Side-chain changes in a minibinder directed at an archaeal universal stress protein

The target was an archaeal protein, or possibly one domain of it, from the family of universal stress protein UspA and related nucleotide-binding proteins.

Target sequence: MDKLFKKILVATDGSSCSRKAVHYAVSLAKLAGAELMAVYVVDVKTGCGLEQCITLTTPKKEALMKLYERGESAVKYVEDAATKEGVSVDKRVVEGHPAGEIIRLAREESADLIVMGTLGLTGIQRYLLGSTADKVMRHSRVPVLTVRK

Starting binder, 84 residues: MILKLLIILAIVLLAMKEDKESEEEFYYFPLPVEPDAPVDIRVSKKTYEKLKRRYPKLYEAKNMDDISDEEMEKIIKKLFKEAQ

Predicted starting complex, target first:
């Protein structure tokens, strides 16, 4: 298969839910001859707890560092999975609103497709989207593939 | 599994060709790659209705494993032709 796409963006939060999306993204990139961009968004407001992260001292800096470390591990997972399949990965850990940063990066980096997982849900809610996925689906300018579980 | 991935790629290519940034409405086109956890592709209303009408076996399937490889290959060829 010749190069069908140039770039696929996969958004990951490091959860087991997102790992299935990562493997779809890697398989699609290999089949399409595309590069991957692995994106983790550090959401300071949610991860650090509200406005208090801005005004606090060393303990909040350590919490923020752990969020970035989680992000680095999450995008490393994508890189490791992609390397096994010979797929090139550009890793990005950025700070901001998750849906907003995903959409911005897809536009700025000329991604042809966004791949992301939804949050895992129990039985009867299995088909509901998480708020980040819902916002990306509503506002993206490029095609979006969502992968459950 | 490769046939299912080709269907996904073909639909994405069709959406890239036919959907414009100014589209006001989006729809989720479900693909039951796994029986209890379909993948969904965001497409325009125009593309959604086209897929639903021209490829009812994809739209109506509860499990893509119920579609024969022969029929999957026919769908793939038609989708890629439309996406060109």
């Amino acid at each position: 298969m010749d190069k069908l796409f140039k770039k696929i963006l996969v958004a990951t939060d490091g959860s087991s839910c997102s790992r299935k999306a990562v493997h779809y993204a890697v398989s699609l990139a290999k089949l399409a001859g595309a590069e991957l961009m692995a994106v983790y968004v550090v959401d300071v407001k949610t991860g650090c707890g509200l406005e208090q992260c801005i005004t606090l001292t060393t303990p909040k800096k350590e919490a923020l560092m752990k969020l970035y470390e989680r992000g680095e591990s999450a995008v490393k997972y994508v890189e490791d999975a992609a390397t096994k399949e010979g797929v090139s990965v550009d890793k990005r850990v950025v700070e901001g609103h998750p849906a907003g940063e995903i959409i911005r990066l897809a536009r700025e980096e000329s991604a042809d497709l966004i791949v992301m997982g939804t949050l895992g849900l129990t039985g009867i809610q299995r088909y509901l989207l998480g708020s980040t996925a819902d916002k990306v689906m509503r506002h993206s300018r490029v095609p979006v593939l969502t992968v459950r579980k | 599994m490769i046939l299912k991935l080709l269907i996904i790629l073909a639909i994405v290519l069709l959406a890239m060709k036919e959907d414009k940034e100014s589209e006001e409405e989006f729809y989720y086109f479900p693909l039951p790659v796994e029986p209890d956890a379909p993948v969904d592709i965001r497409v325009s209303k125009k593309t959604y209705e086209k897929l639903k009408r021209r490829y009812p076996k994809l739209y109506e399937a509860k499990n893509m494993d119920d579609i024969s490889d022969e029929e999957m290959e026919k769908i793939i060829k038609k989708l890629f032709k439309e996406a060109q």

The site on the target comprised a helical face (Tyr24, Leu28, Leu31), a β-strand (Val144 to Val147) and nearby nonpolar residues (Phe5, Leu113, Met137, Pro143), bordered by charged Lys20, Asp112 and Arg148. All structures were computed models, and every effect on binding is a prediction drawn from them, not a measurement. Changes were always in the binder, and each mutant was built on and compared with the template, the best design up to that point.

1. Arg42→Tyr altered the binder's second strand, where arginine hydrogen-bonded to the backbone of target Met137 and Ser140. Affinity was expected to stay about the same. Tyrosine lost those bonds but still lay against target Met137 and Val144 and kept the backbone pairing with Val144, which may matter more than the side chain.

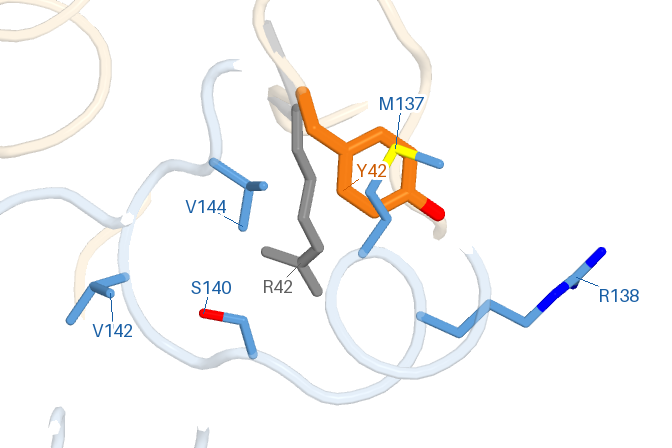
Arg42→Tyr near target Met137, Ser140 and Val144, with the old side chain gray, the new one orange and target residues blue. The close-ups each come from a single predicted structure, whose polar contacts are dashed; the text goes by what most predictions agree on, which may be fewer bonds.

2. Ala15→Tyr/Tyr28→Phe/Val39→Leu replaced residues that respectively grazed target Pro143, touched Met137, and rested on Tyr24, Leu145 and Val147. The combination was expected to reduce affinity. Each new side chain met the same partners, but binder Met16, Glu21 and Ile41 lost contacts. Added bulk may have displaced them, although no single change could be blamed.

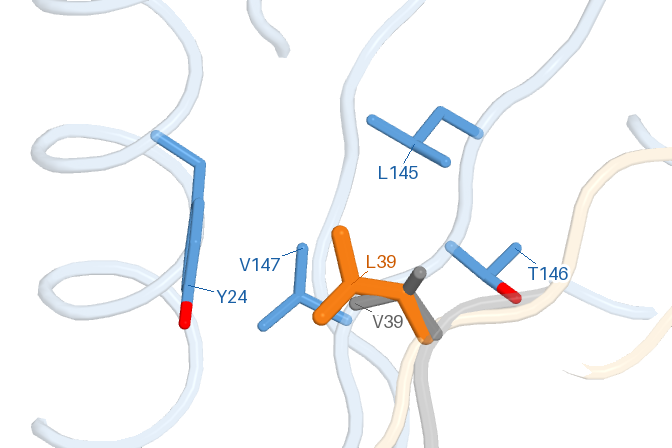
Val39→Leu beside target Tyr24, Leu145 and Val147.

3. Leu5→Gln changed a residue of the binder's first helix that lay against target Tyr24, Ser27 and Leu28. A reduction in affinity was predicted. Glutamine left those partners and reached only target Leu31, probably because its polar amide suited the largely nonpolar face poorly.

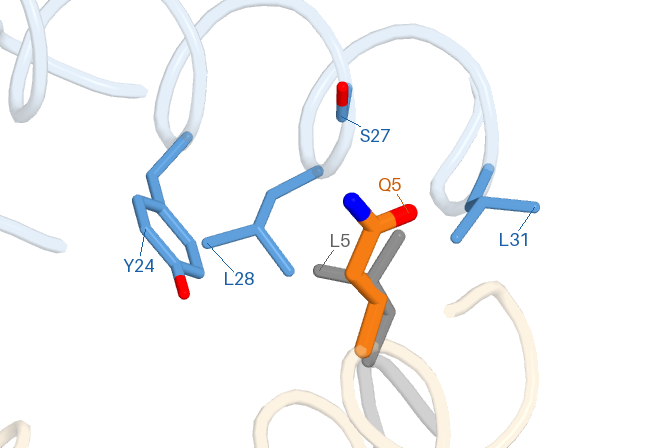
Leu5→Gln with target Tyr24, Ser27, Leu28 and Leu31.

4. Phe26→Val fell in a loop, at a residue with no consistent hold on the target. Little effect on affinity was expected. Valine only brushed target Met137 and Arg138, consistent with a peripheral position.

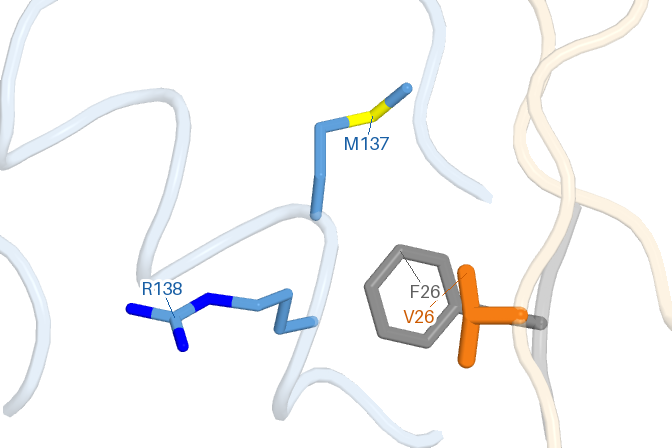
Phe26→Val near target Met137 and Arg138.

5. Val33→Leu lengthened a loop side chain that touched target Tyr24. This mutant was expected to have reduced affinity. Leucine kept the contact and binder Glu34 gained a hydrogen bond to the same tyrosine, so the contacts did not explain the result.

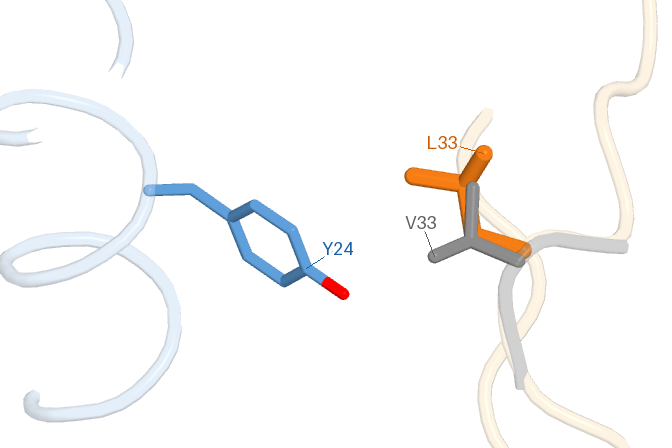
Val33→Leu against target Tyr24.

6. Val12→Ile enlarged a first-helix residue seated among target Phe5, Leu113 and Pro143. Predicted affinity was essentially unchanged. Isoleucine met the same partners, suggesting that this hydrophobic pocket could accept an extra carbon without benefiting from it.

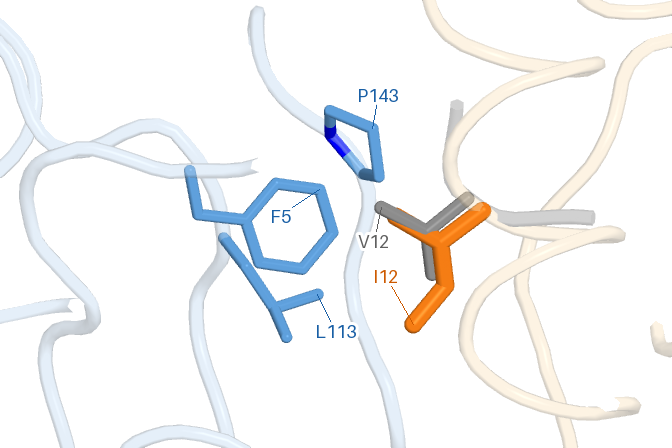
Val12→Ile among target Phe5, Leu113 and Pro143.

7. In Leu13→His/Ile41→Tyr/Phe80→Val, the original leucine touched target Leu4 and Phe5, the isoleucine touched Leu145, and the phenylalanine had no regular partner. These changes were expected to reduce affinity greatly. His13 lost target Phe5, Tyr41 spread onto Pro143 and Val144, and Val80 stayed clear. Binder Leu9, Val12 and Met16 also lost contacts. Polar histidine or bulky tyrosine may have unsettled the first helix, but neither was tested alone.

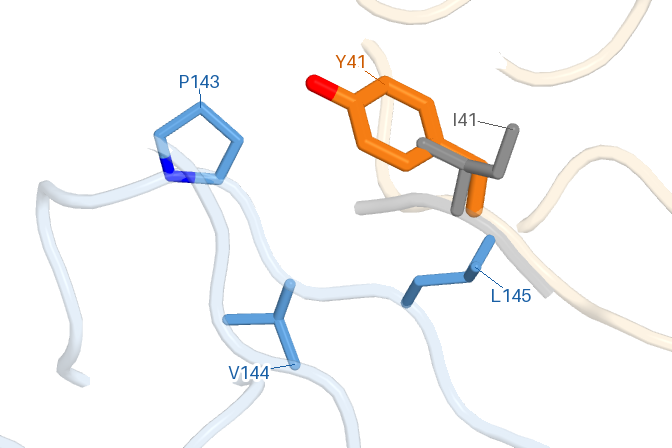
Ile41→Tyr beside target Pro143, Val144 and Leu145.

8. Pro32→Ile replaced a loop residue that made no lasting contact with the target. The change was expected to enhance affinity, and the mutant became the template. Isoleucine only skimmed target Arg148, but binder Ala37 gained a backbone hydrogen bond to target Tyr24, while binder Leu5 lost touch with that ring. Removing proline's constraint may have let the loop settle more favorably.

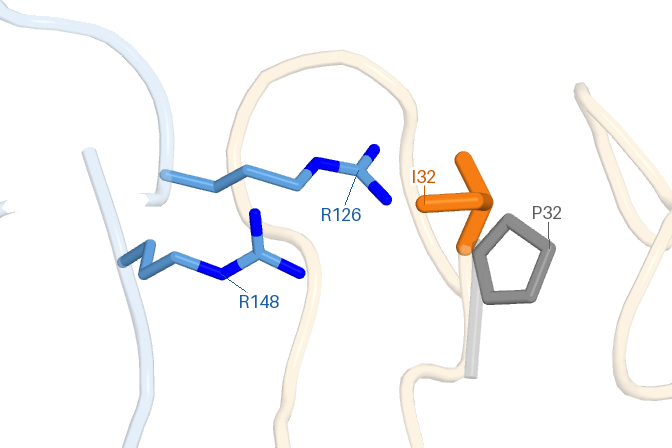
Pro32→Ile with target Arg126 and Arg148.

9. Ala37→Arg altered the same loop, where alanine touched target Lys20 and made the backbone bond to Tyr24. The models pointed to reduced affinity. The bond disappeared, and arginine placed a positive charge close to target Lys20, making repulsion a likely contributor.

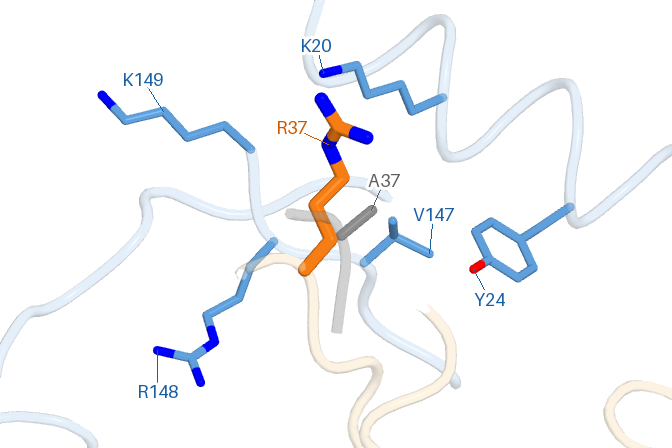
Ala37→Arg near target Lys20, Tyr24 and Arg148.

10. Tyr28→Phe/Val33→Leu/Ala37→Asp changed residues that contacted, respectively, target Met137, Tyr24, and both Lys20 and Tyr24. Together they were expected to reduce affinity. Phe28 and Leu33 kept their partners, and Asp37 formed a salt bridge with target Lys20 and a hydrogen bond to Tyr24, but binder Val39 lost contact with that tyrosine. Val33→Leu had been unfavorable alone, so the value of the aspartate remained unresolved.

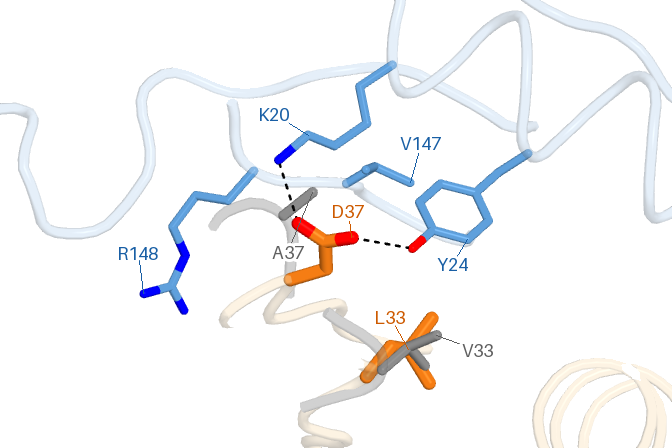
Ala37→Asp and Val33→Leu near target Lys20 and Tyr24.

11. Phe26→Thr removed a ring that, in this template, rested on target Met137 and Arg138. No appreciable shift in affinity was predicted. Threonine made only glancing contact with them, as valine had, suggesting that the ring contributed little.

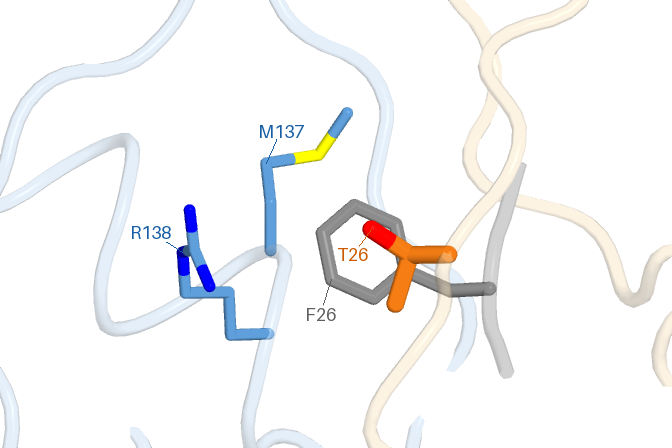
Phe26→Thr near target Met137 and Arg138.

12. Met16→Lys changed a first-helix residue lying against target Phe5, Asp112 and Pro143. Enhanced affinity was expected, and this mutant became the template. Lysine gave up target Phe5, kept Pro143 and formed a salt bridge with Asp112, while binder Leu13 picked up target Leu4. A long aliphatic stem with a positive tip probably suited this boundary between nonpolar and acidic surface.

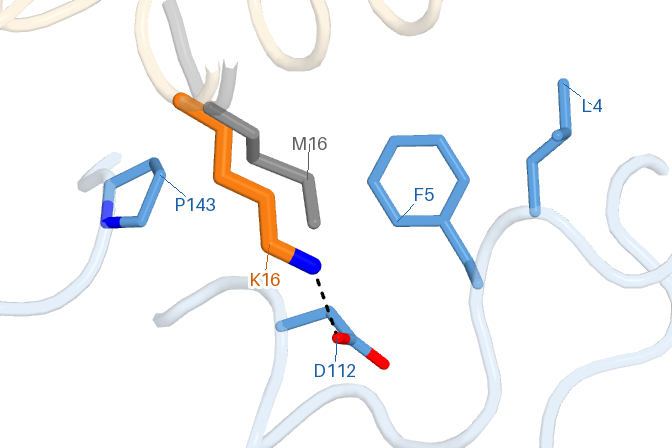
Met16→Lys with target Phe5, Asp112 and Pro143.

13. Leu6→Ala shortened a first-helix side chain that touched target Leu31. This was expected to leave affinity about where it was. Alanine scarcely reached Leu31, so the contact was probably dispensable.

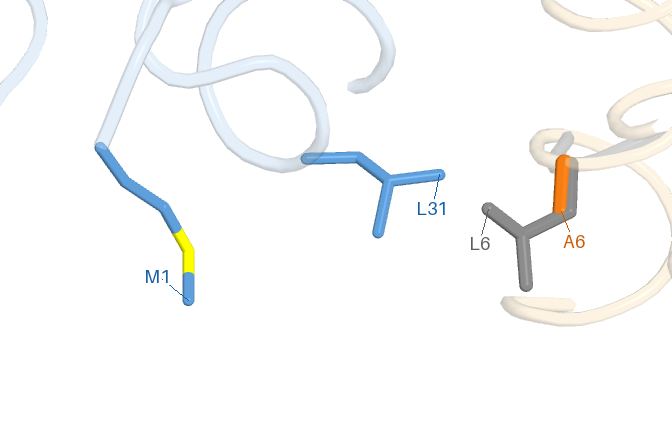
Leu6→Ala near target Met1 and Leu31.

14. Ser22→Ala/Glu24→Gly/Tyr28→Leu replaced two loop residues without steady partners and a first-strand tyrosine that now touched target Leu129 and Met137. The set was expected to enhance affinity and was carried forward as the template. Binder Ala22 and Gly24 stayed off the target, binder Leu28 retained only Met137, and binder Arg42 gained a hydrogen bond to the backbone of target Val142. The smaller residues may have eased the local fit, but their separate contributions were unknown.

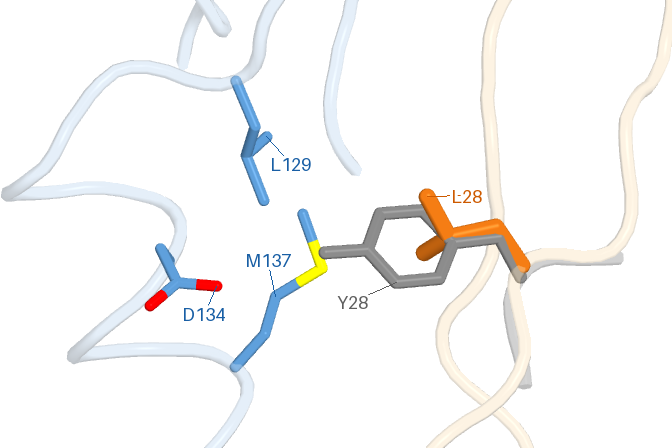
Tyr28→Leu near target Leu129, Asp134 and Met137.

15. Val39→Pro changed the second-strand residue nestled against target Tyr24, Leu145 and Val147. Affinity was expected to fall. Proline kept these partners, but backbone bonds from binder Ala37 to target Tyr24 and from binder Pro38 to target Arg148 were lost. The salt bridge to target Lys20 passed from binder Asp36 to Glu34. Proline's rigid ring plausibly distorted the entry into the strand.

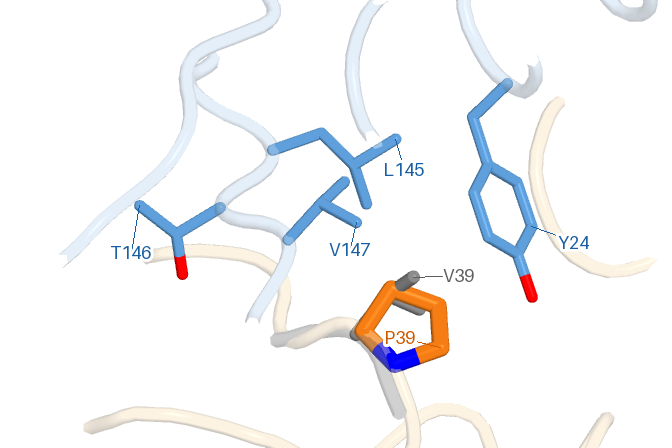
Val39→Pro beside target Tyr24, Leu145 and Val147.

16. Ile32→Ser replaced the loop residue that lightly touched target Arg148. The mutant was expected to bind about as well as the template. Serine made no stable contact, supporting the inference that the earlier gain came from losing proline rather than from isoleucine itself.

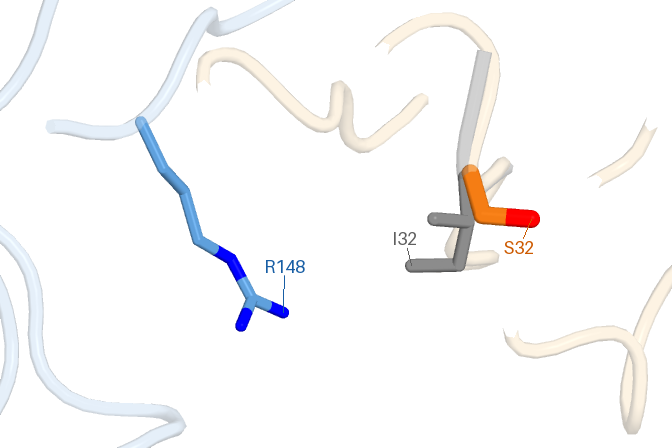
Ile32→Ser near target Arg148.

17. Ile32→Trp put a large ring in place of the same isoleucine at the fringe of target Arg148. Again, no clear difference in affinity was predicted. Tryptophan found no regular partner. Binder Glu34 gained bonds to target Lys20 and Tyr24, perhaps offsetting the loss of backbone bonds from binder Ala37 and Pro38 and of the contact made by binder Ile41.

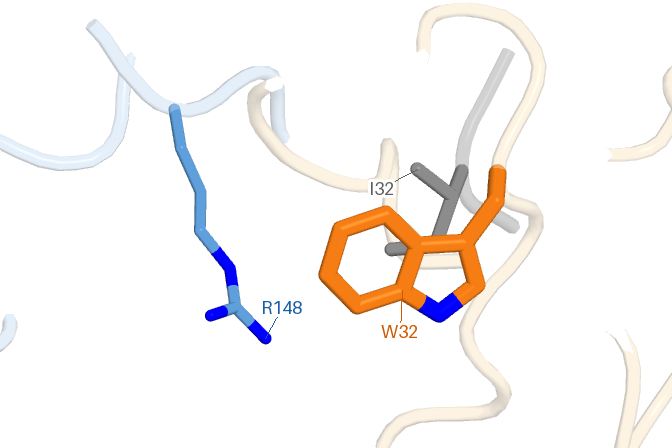
Ile32→Trp near target Arg148.

18. Val12→Phe enlarged the residue enclosed by target Phe5, Leu113 and Pro143. A large reduction in affinity was expected. The ring also reached target Val144 and Leu145, but binder Lys16 lost target Asp112 and Pro143, and binder Ile8 lost target Tyr24. A pocket that had accepted isoleucine was probably too small for phenylalanine, which would have pushed the helix outward.

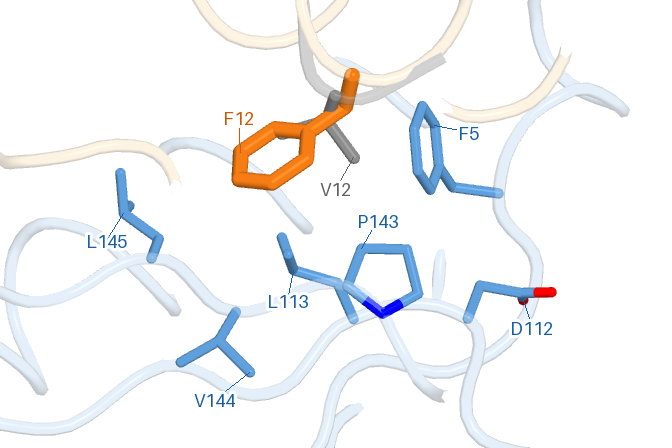
Val12→Phe with target Phe5, Asp112, Leu113, Pro143 and Leu145.

The best design overall was mutant 14, which carried Met16→Lys/Ser22→Ala/Glu24→Gly/Tyr28→Leu/Pro32→Ile. Its interface was modeled with confidence, and it was expected to have much higher affinity than the starting binder.

Final sequence: MILKLLIILAIVLLAKKEDKEAEGEFYLFPLIVEPDAPVDIRVSKKTYEKLKRRYPKLYEAKNMDDISDEEMEKIIKKLFKEAQ

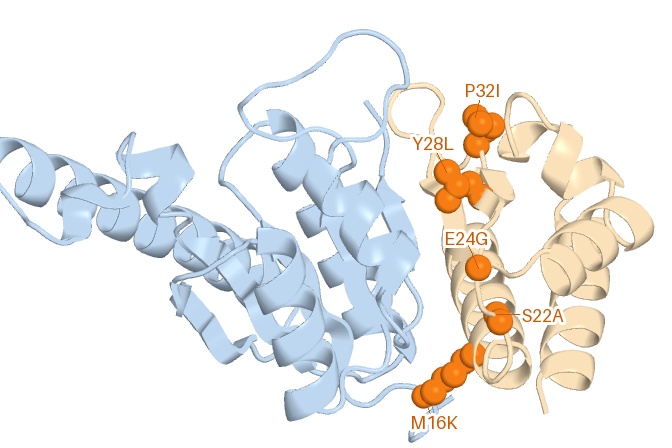
The final complex, with the target pale blue, the binder pale orange and side chains that differ from the start as orange spheres.

The predictions favored a binder that laid a hydrophobic helix across target Phe5, Tyr24, Leu28 and Leu31 and paired a strand with target Val144 to Arg148. Binder positions 5, 8, 9, 12 and 13 formed the helical face, although 8 and 9 were never varied. Leucine was preferred to glutamine at 5, valine or isoleucine fitted at 12, and lysine at 16 complemented target Asp112. In the strand, the favored design kept Val39 and Ile41 against target Leu145, with Asp40 and Arg42 supplying backbone bonds. In the preceding loop, the models favored Val33, Ala37 and a residue other than proline at 32. Binder positions 6 and 26 tolerated smaller side chains, and 42 tolerated tyrosine.

The predictions argued against an aromatic ring at binder position 12, glutamine at 5, leucine at 33, proline at 39 and a positive charge at 37 beside target Lys20. Larger side chains at 39 and 41 were suspect, but appeared only in combinations. Overall, the models favored nonpolar residues of the right size, complementary charge at the rim and undisturbed strand pairing over added bulk.